# Shaping a nanobody against a Sphingomonas PqqD family protein

The starting design is a 113-residue nanobody (VHH) aimed at a PqqD family protein from an unclassified Sphingomonas.

Target: MDIAPDAIIVRTSEALATEVDGEVVLIRIEDGVYFGLDQIGTEIWRRLAAPKQVSVLFEELREHFEGDSGRIEQETLAFLAELAENRLVLPA

Starting nanobody: DVQLQASGGGSVQAGGSLRLSCVASQNIETFLLLGWYRQVPGSQRERVALIGKHLTAYAGSVEGRFTISRDNAKNSIYLQMNNLKPEDSAVYYCRALGSGEYWGQGTQVTVSS

In silico complex, binder last:
């Protein structure tokens, strides 16, 4: 899935979310599938609490994480693609 | 072309454990998602567990009993199956999703009561 930098991403309304020991757990309502996110996935998920433009998300993550900016963008796009493949996020 | 080799199946009594392994012919960091599916004869293939870089997922029927994991250095994913029940009996397949979709040959798991 190609996600453009100007795209706006929203969380699905069809999942229930909670945190266990600082990491997000989701339950997808349609089929009861459980999802666990690690610390990096949790940080990205938290920043999607309201609709978020992808380029804004990149800037926030660059300020939060140390590392090469190109790698941060690549990793974030890959994770957003994982979420989209599992119907946990949508274009706005 | 990507090849996946699943192993670790076998016969076990209810309440027992098995660990499945799946070895890929290329670096598994290149895939978006990897996972385990299972199928009994006459039924559709059911998703059991998925793993990405920062995400794991489990079918509700196996949550708390099964654990998916990955070892990038060995190009492998694993499924630790604890507290096995007769309804867990199936052929288990590993799957990798990236630029294409790839499936392993499957490994039989049989749980006796």

Numbering runs sequentially along each chain, not by an antibody scheme. All structures and changes in binding are computed, and none is measured.

The nanobody's CDR2 lies along a target strand, with H54, T56 and Y58 making backbone hydrogen bonds to target D38, G36 and Y34. Binder K53 reaches the helix bearing target E75, F79 and E82, while binder L32, L33 and L97 rest near target E85. Each step edits the incumbent, the best design so far.

## 1. H54→V

Problem: Binder H54 hydrogen-bonds to target D38 and packs against D38, I40 and F79. What does H54→V do?

Solution: Predicted affinity decreases sharply, and no reliable pose emerges. Valine is probably too short and nonpolar to serve the aspartate.

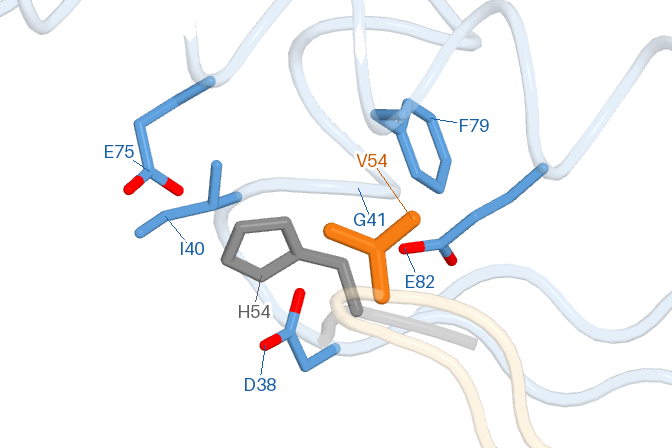
H54→V overlaid on the earlier pose near target D38, I40 and F79, with the old side chain gray, the new one orange and target residues blue. The close-ups each come from a single predicted structure, whose polar contacts are dashed; the text goes by what most predictions agree on, which may be fewer bonds.

## 2. Y58→W

Problem: Binder Y58 pairs with target Y34 through the backbone alone. How does Y58→W fare?

Solution: It is a far better predicted binder and becomes the incumbent. W58 keeps the pairing and packs against target Y34, F35 and G36. Its broader ring likely covers strand surface that tyrosine leaves bare.

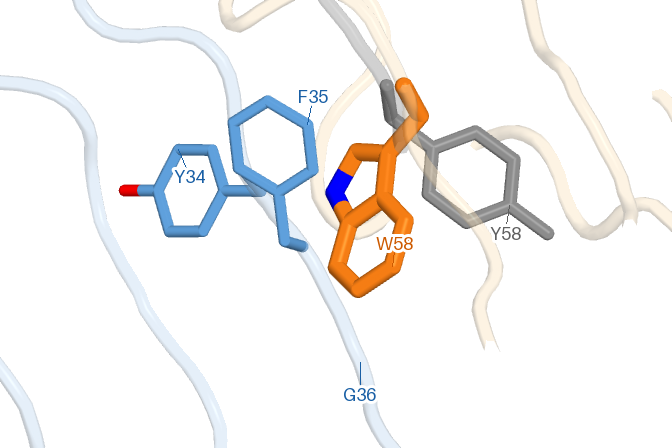
Y58→W beside target Y34, F35 and G36.

## 3. H54→R

Problem: Binder H54 still contacts target D38, I40 and F79. What follows from H54→R?

Solution: Predicted affinity increases, and the edit is kept. R54 forms salt bridges with target D38 and E75, adds packing on G41, and, like binder L55, gains a backbone hydrogen bond to target E82. A long, positive side chain seems well matched to the two acids.

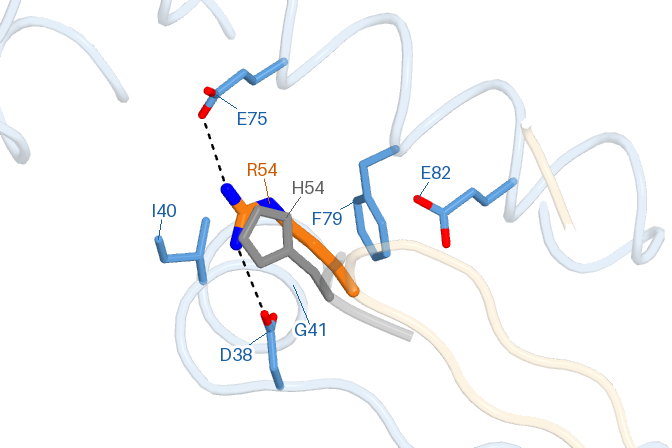
H54→R among target D38, I40, E75 and F79.

## 4. L33→R + L55→R

Problem: Binder L33 touches target E85, and binder L55 packs against target F35 and L37. What happens with L33→R + L55→R?

Solution: The variant is a much poorer predicted binder, with no dependable placement. Charge at the hydrophobic contact of position 55 is a plausible cause, but the edits cannot be separated.

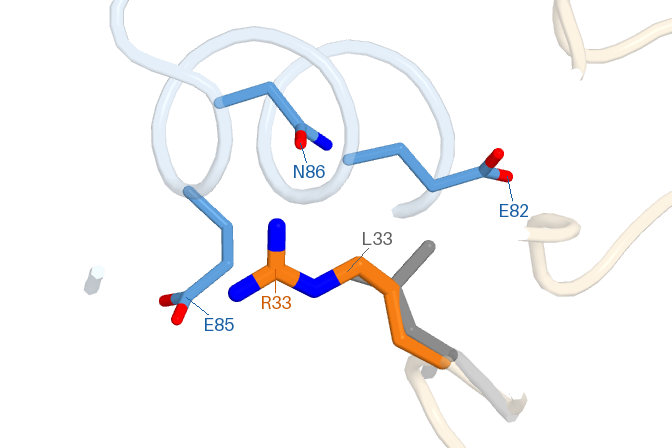
L33→R overlaid on the earlier pose near target E82, E85 and N86.

## 5. T56→I

Problem: Binder T56 bonds to target G36, backbone to backbone. Does T56→I matter?

Solution: Predicted affinity is essentially unchanged, so T56 stays. I56 keeps the bond and adds packing on target G36, suggesting that the backbone does the main work here.

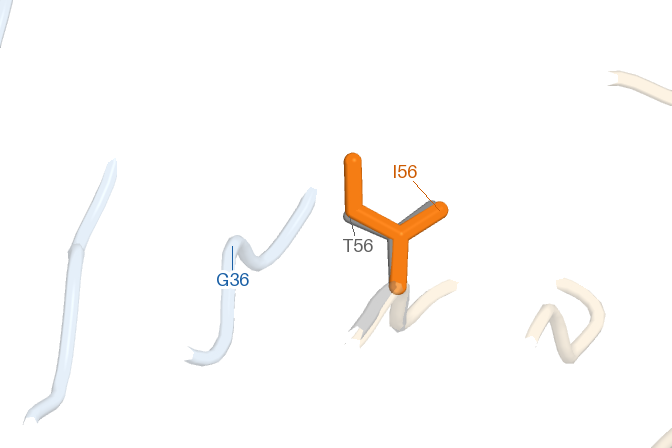
T56→I beside target G36.

## 6. R54→Y

Problem: Binder R54 bridges target D38 and E75. What does R54→Y do?

Solution: Predicted affinity decreases steeply. Y54 keeps its backbone bonds and packs against target E75, A78 and F79, but both salt bridges and the I40 contact disappear. Ring packing apparently cannot replace them.

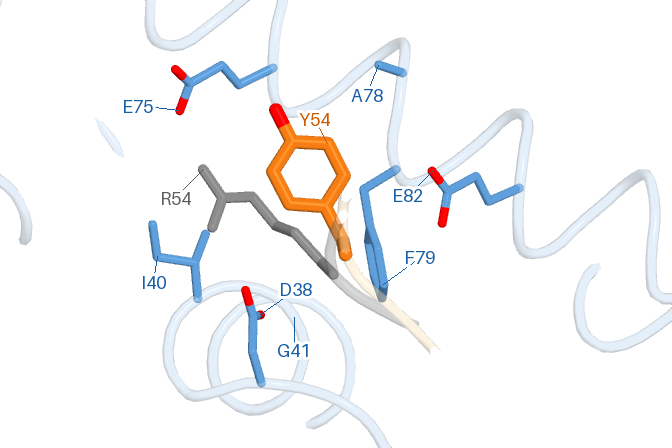
R54→Y with target D38, I40, E75, A78 and F79.

## 7. R54→I

Problem: Besides its salt bridges, binder R54 packs against target I40 and F79. How does R54→I fare?

Solution: It is a far poorer predicted binder, and its pose is uncertain. Like valine, isoleucine offers the two acids no partner, which may explain the loss.

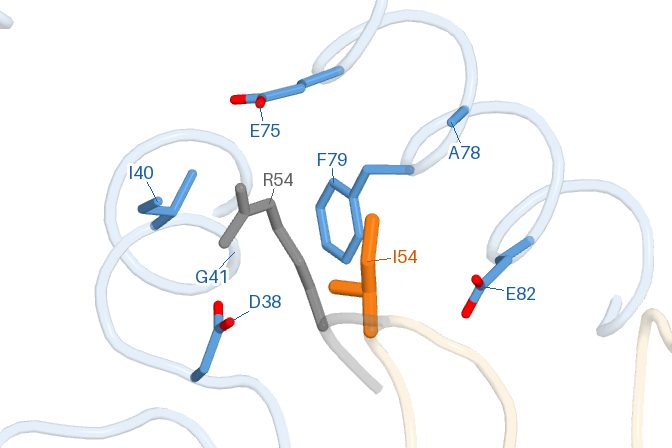
R54→I near target D38, I40, E75 and F79.

## 8. G52→N + A57→F

Problem: Binder G52 grazes target E82, and binder A57 rests on target F35. What comes of G52→N + A57→F?

Solution: Predicted affinity decreases greatly, and the binder finds no convincing placement. Both edits add bulk, so either could crowd the interface.

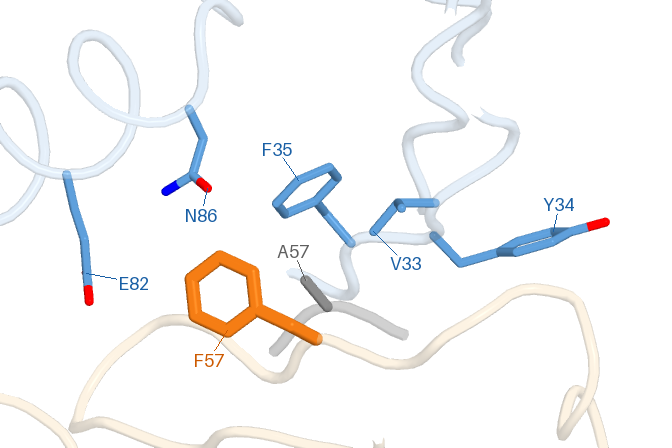
A57→F near target Y34, F35, E82 and N86.

## 9. L32→V + R54→H

Problem: Binder L32 packs against target A81 and E82, while binder R54 pairs with target D38 and E75. What does L32→V + R54→H do?

Solution: The result is a much poorer predicted binder. V32 only brushes target E82, H54 makes hydrogen bonds in place of the salt bridges, and binder L55 loses its bond to target E82. Step 3 implicates histidine, though the shorter valine may contribute.

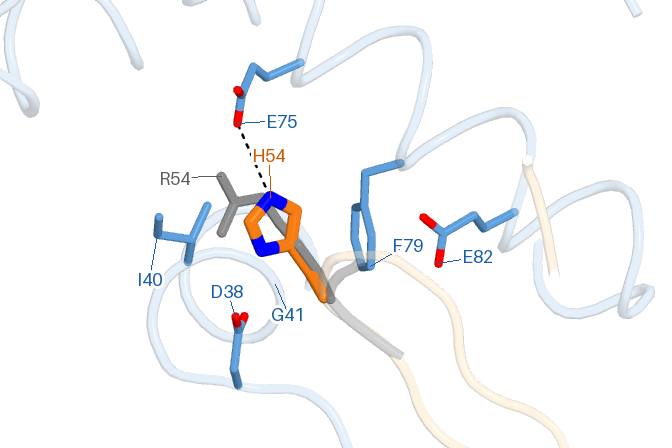
R54→H with target D38, I40, E75 and F79.

## 10. L55→I

Problem: Binder L55 packs against target F35 and L37, and its backbone bonds to target E82. What about L55→I?

Solution: Predicted affinity decreases. I55 packs against all three residues but loses the hydrogen bond. Branching next to the backbone may disturb the loop's fit.

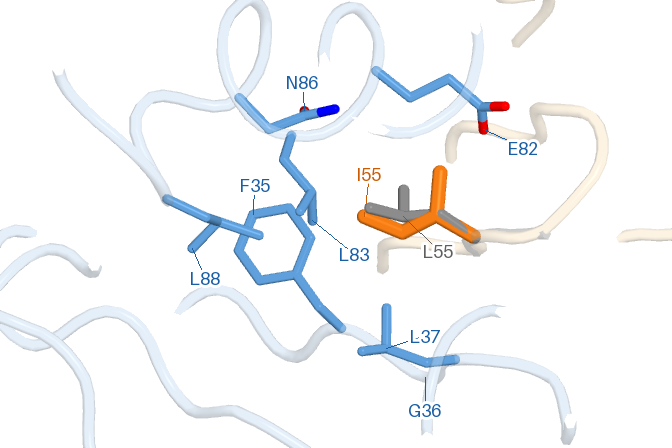
L55→I among target F35, L37, E82 and L83.

## 11. L55→D + L97→F

Problem: Binder L55 sits against target F35 and L37, and CDR3 residue L97 starts out touching target E85. How does L55→D + L97→F fare?

Solution: This is a far poorer predicted binder, without a trustworthy pose. An acid among hydrophobic residues and close to target E82 is likely costly, although F97 may share responsibility.

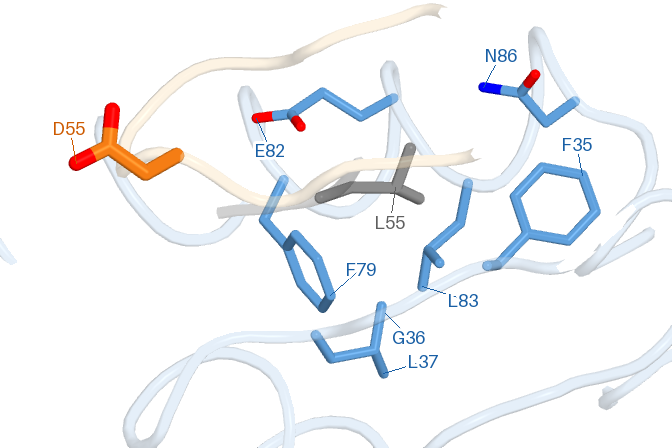
L55→D overlaid on the earlier pose near target F35, L37 and E82.

## 12. L32→T

Problem: Binder L32, in CDR1, leans on target A81 and E82. What does L32→T do?

Solution: Predicted affinity decreases markedly. T32 hardly reaches target E82, and binder L33, R54 and L55 lose contacts with target E85, G41 and E82, respectively. Leucine's length may help seat both loops in this design.

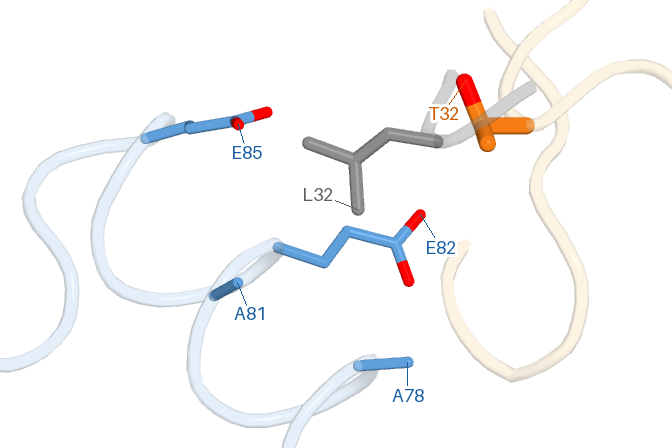
L32→T near target A81, E82 and E85.

## 13. W58→D

Problem: Binder W58 covers target Y34, F35 and G36. What follows from W58→D?

Solution: The design becomes a much poorer predicted binder. D58 keeps the backbone pairing and adds a hydrogen bond to target Y34, but leaves F35 and G36, and binder E63 loses its Y34 contact. Coverage seems worth more than the added bond.

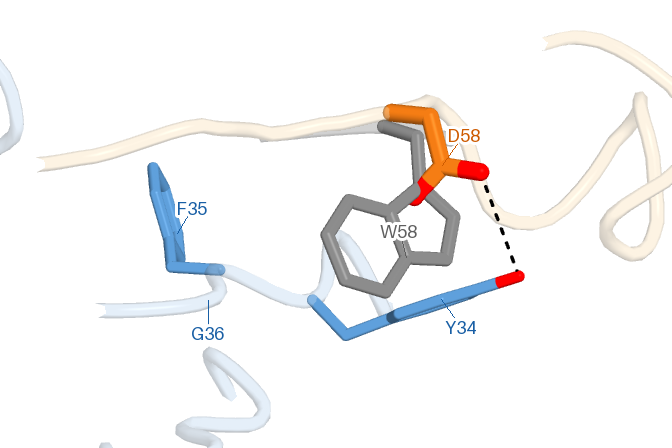
W58→D beside target Y34, F35 and G36.

## 14. R54→S

Problem: Binder R54 spans target D38, I40, G41, E75 and F79. How does R54→S fare?

Solution: Predicted affinity decreases sharply, leaving no credible pose. Serine is polar, but presumably lacks the reach and charge to engage both acids.

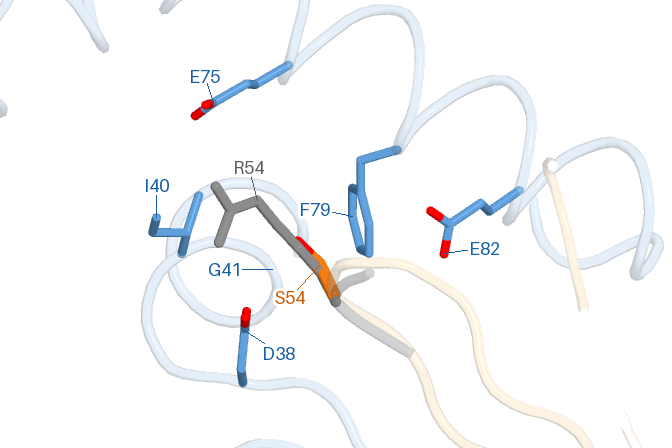
R54→S near target D38, I40, E75 and F79.

## 15. G52→F + T56→S

Problem: Binder G52 lies just within reach of target E82, and binder T56 pairs with target G36. What does G52→F + T56→S do?

Solution: It gives a far poorer predicted binder whose placement is unresolved. A ring replacing glycine is the likelier disruption, but neither edit is tested alone.

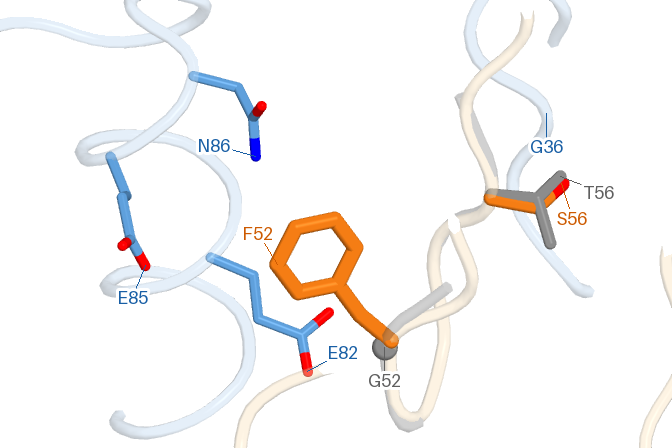
G52→F + T56→S near target G36, E82, E85 and N86.

## 16. T56→I + W58→Y

Problem: Binder T56 pairs with target G36, and binder W58 lies across target Y34, F35 and G36. What comes of T56→I + W58→Y?

Solution: Predicted affinity decreases greatly. Both backbone pairings survive, but the packing from position 58 vanishes. Since T56→I alone is neutral, losing tryptophan is the probable cause.

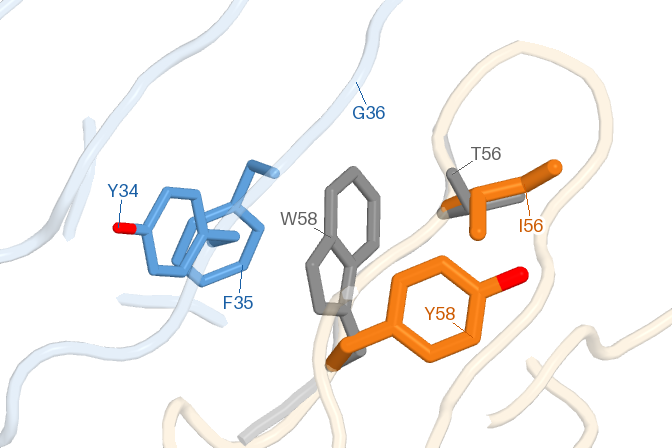
T56→I + W58→Y along target Y34, F35 and G36.

## 17. L32→Y + L55→K

Problem: Binder L32 touches target A81 and E82, and binder L55 contacts target F35, L37 and E82. How does L32→Y + L55→K fare?

Solution: The variant is a much poorer predicted binder and has no reliable pose. Charge at 55 again accompanies a large loss, though the tyrosine could also interfere.

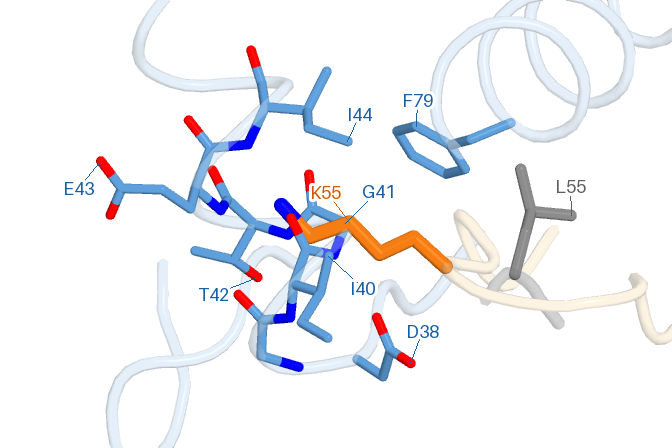
L55→K overlaid on the earlier pose, with target D38, I40 and F79.

## 18. G52→S + W58→E

Problem: Binder G52 skims target E82, while binder W58 packs along target Y34 to G36. What does G52→S + W58→E do?

Solution: Predicted affinity decreases steeply, and the pose is left in doubt. Removing tryptophan could suffice, given step 13, so serine's effect is unknown.

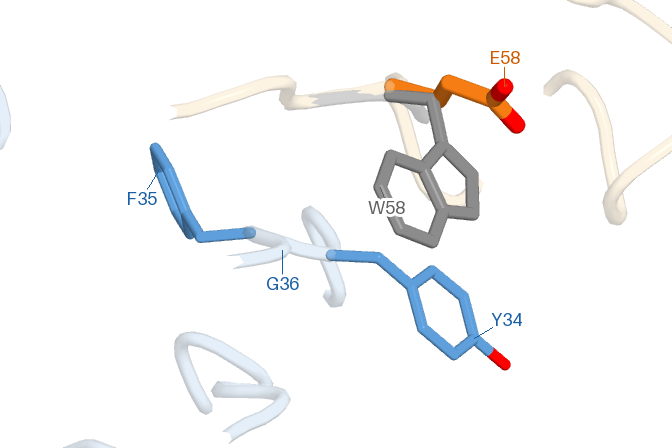
W58→E near target Y34, F35 and G36.

## 19. K53→F + A57→I

Problem: Binder K53 forms a salt bridge with target E75 but lies near the like charge of target R71. Binder A57 touches target F35. What follows from K53→F + A57→I?

Solution: The variant is a better predicted binder and becomes the incumbent. F53 packs against target E75, A78 and F79, and I57 stays on F35. Binder L55 gains packing on target F79, E82 and L83, while binder L32 and L33 lose theirs. Closer CDR2 packing and relief of charge repulsion may outweigh the lost salt bridge, but neither edit can be credited alone.

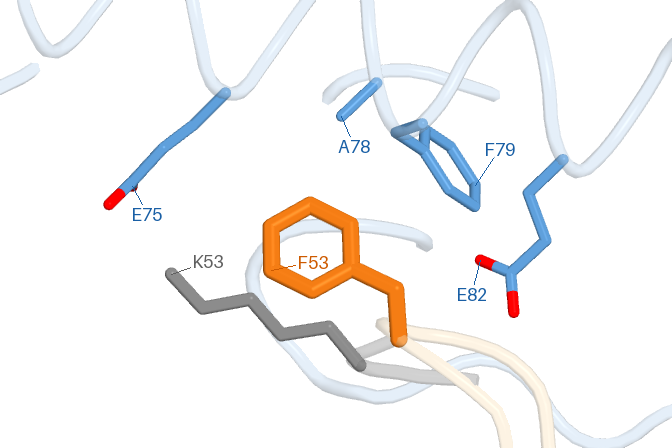
K53→F against target E75, A78, F79 and E82.

## What this target wants

The best design carries Y58→W + H54→R + K53→F + A57→I. It is a far better predicted binder than the start, with a confidently modelled interface.

Final nanobody: DVQLQASGGGSVQAGGSLRLSCVASQNIETFLLLGWYRQVPGSQRERVALIGFRLTIWAGSVEGRFTISRDNAKNSIYLQMNNLKPEDSAVYYCRALGSGEYWGQGTQVTVSS

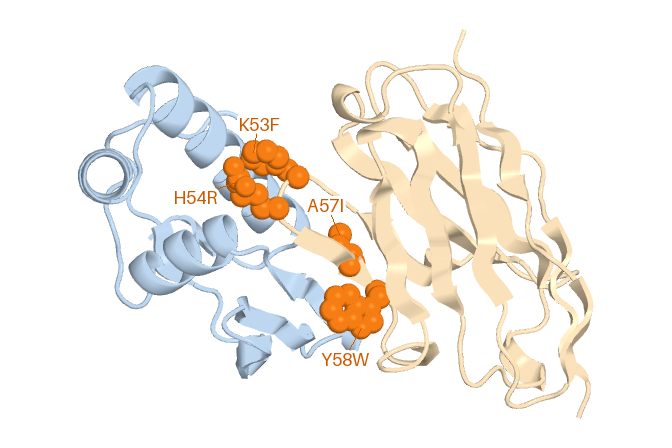
The final complex, with the target pale blue, the binder pale orange and the changed side chains as orange spheres.

The predictions favor a CDR2 whose backbone pairs with target Y34, G36 and D38. They favor arginine at binder position 54 to bridge target D38 and E75, leucine at 55 against target F35, L37, F79 and L83, and tryptophan at 58 over target V25, Y34, F35 and G36. Phenylalanine at 53 and isoleucine at 57 are favored as a pair, while 56 accepts threonine or isoleucine.

They disfavor short or uncharged residues at 54, smaller residues at 58 and isoleucine at 55. Shortening L32 is also costly while CDR1 packs against the helix. Charge at 55 and replacement of G52 look risky too, though that evidence comes only from paired edits.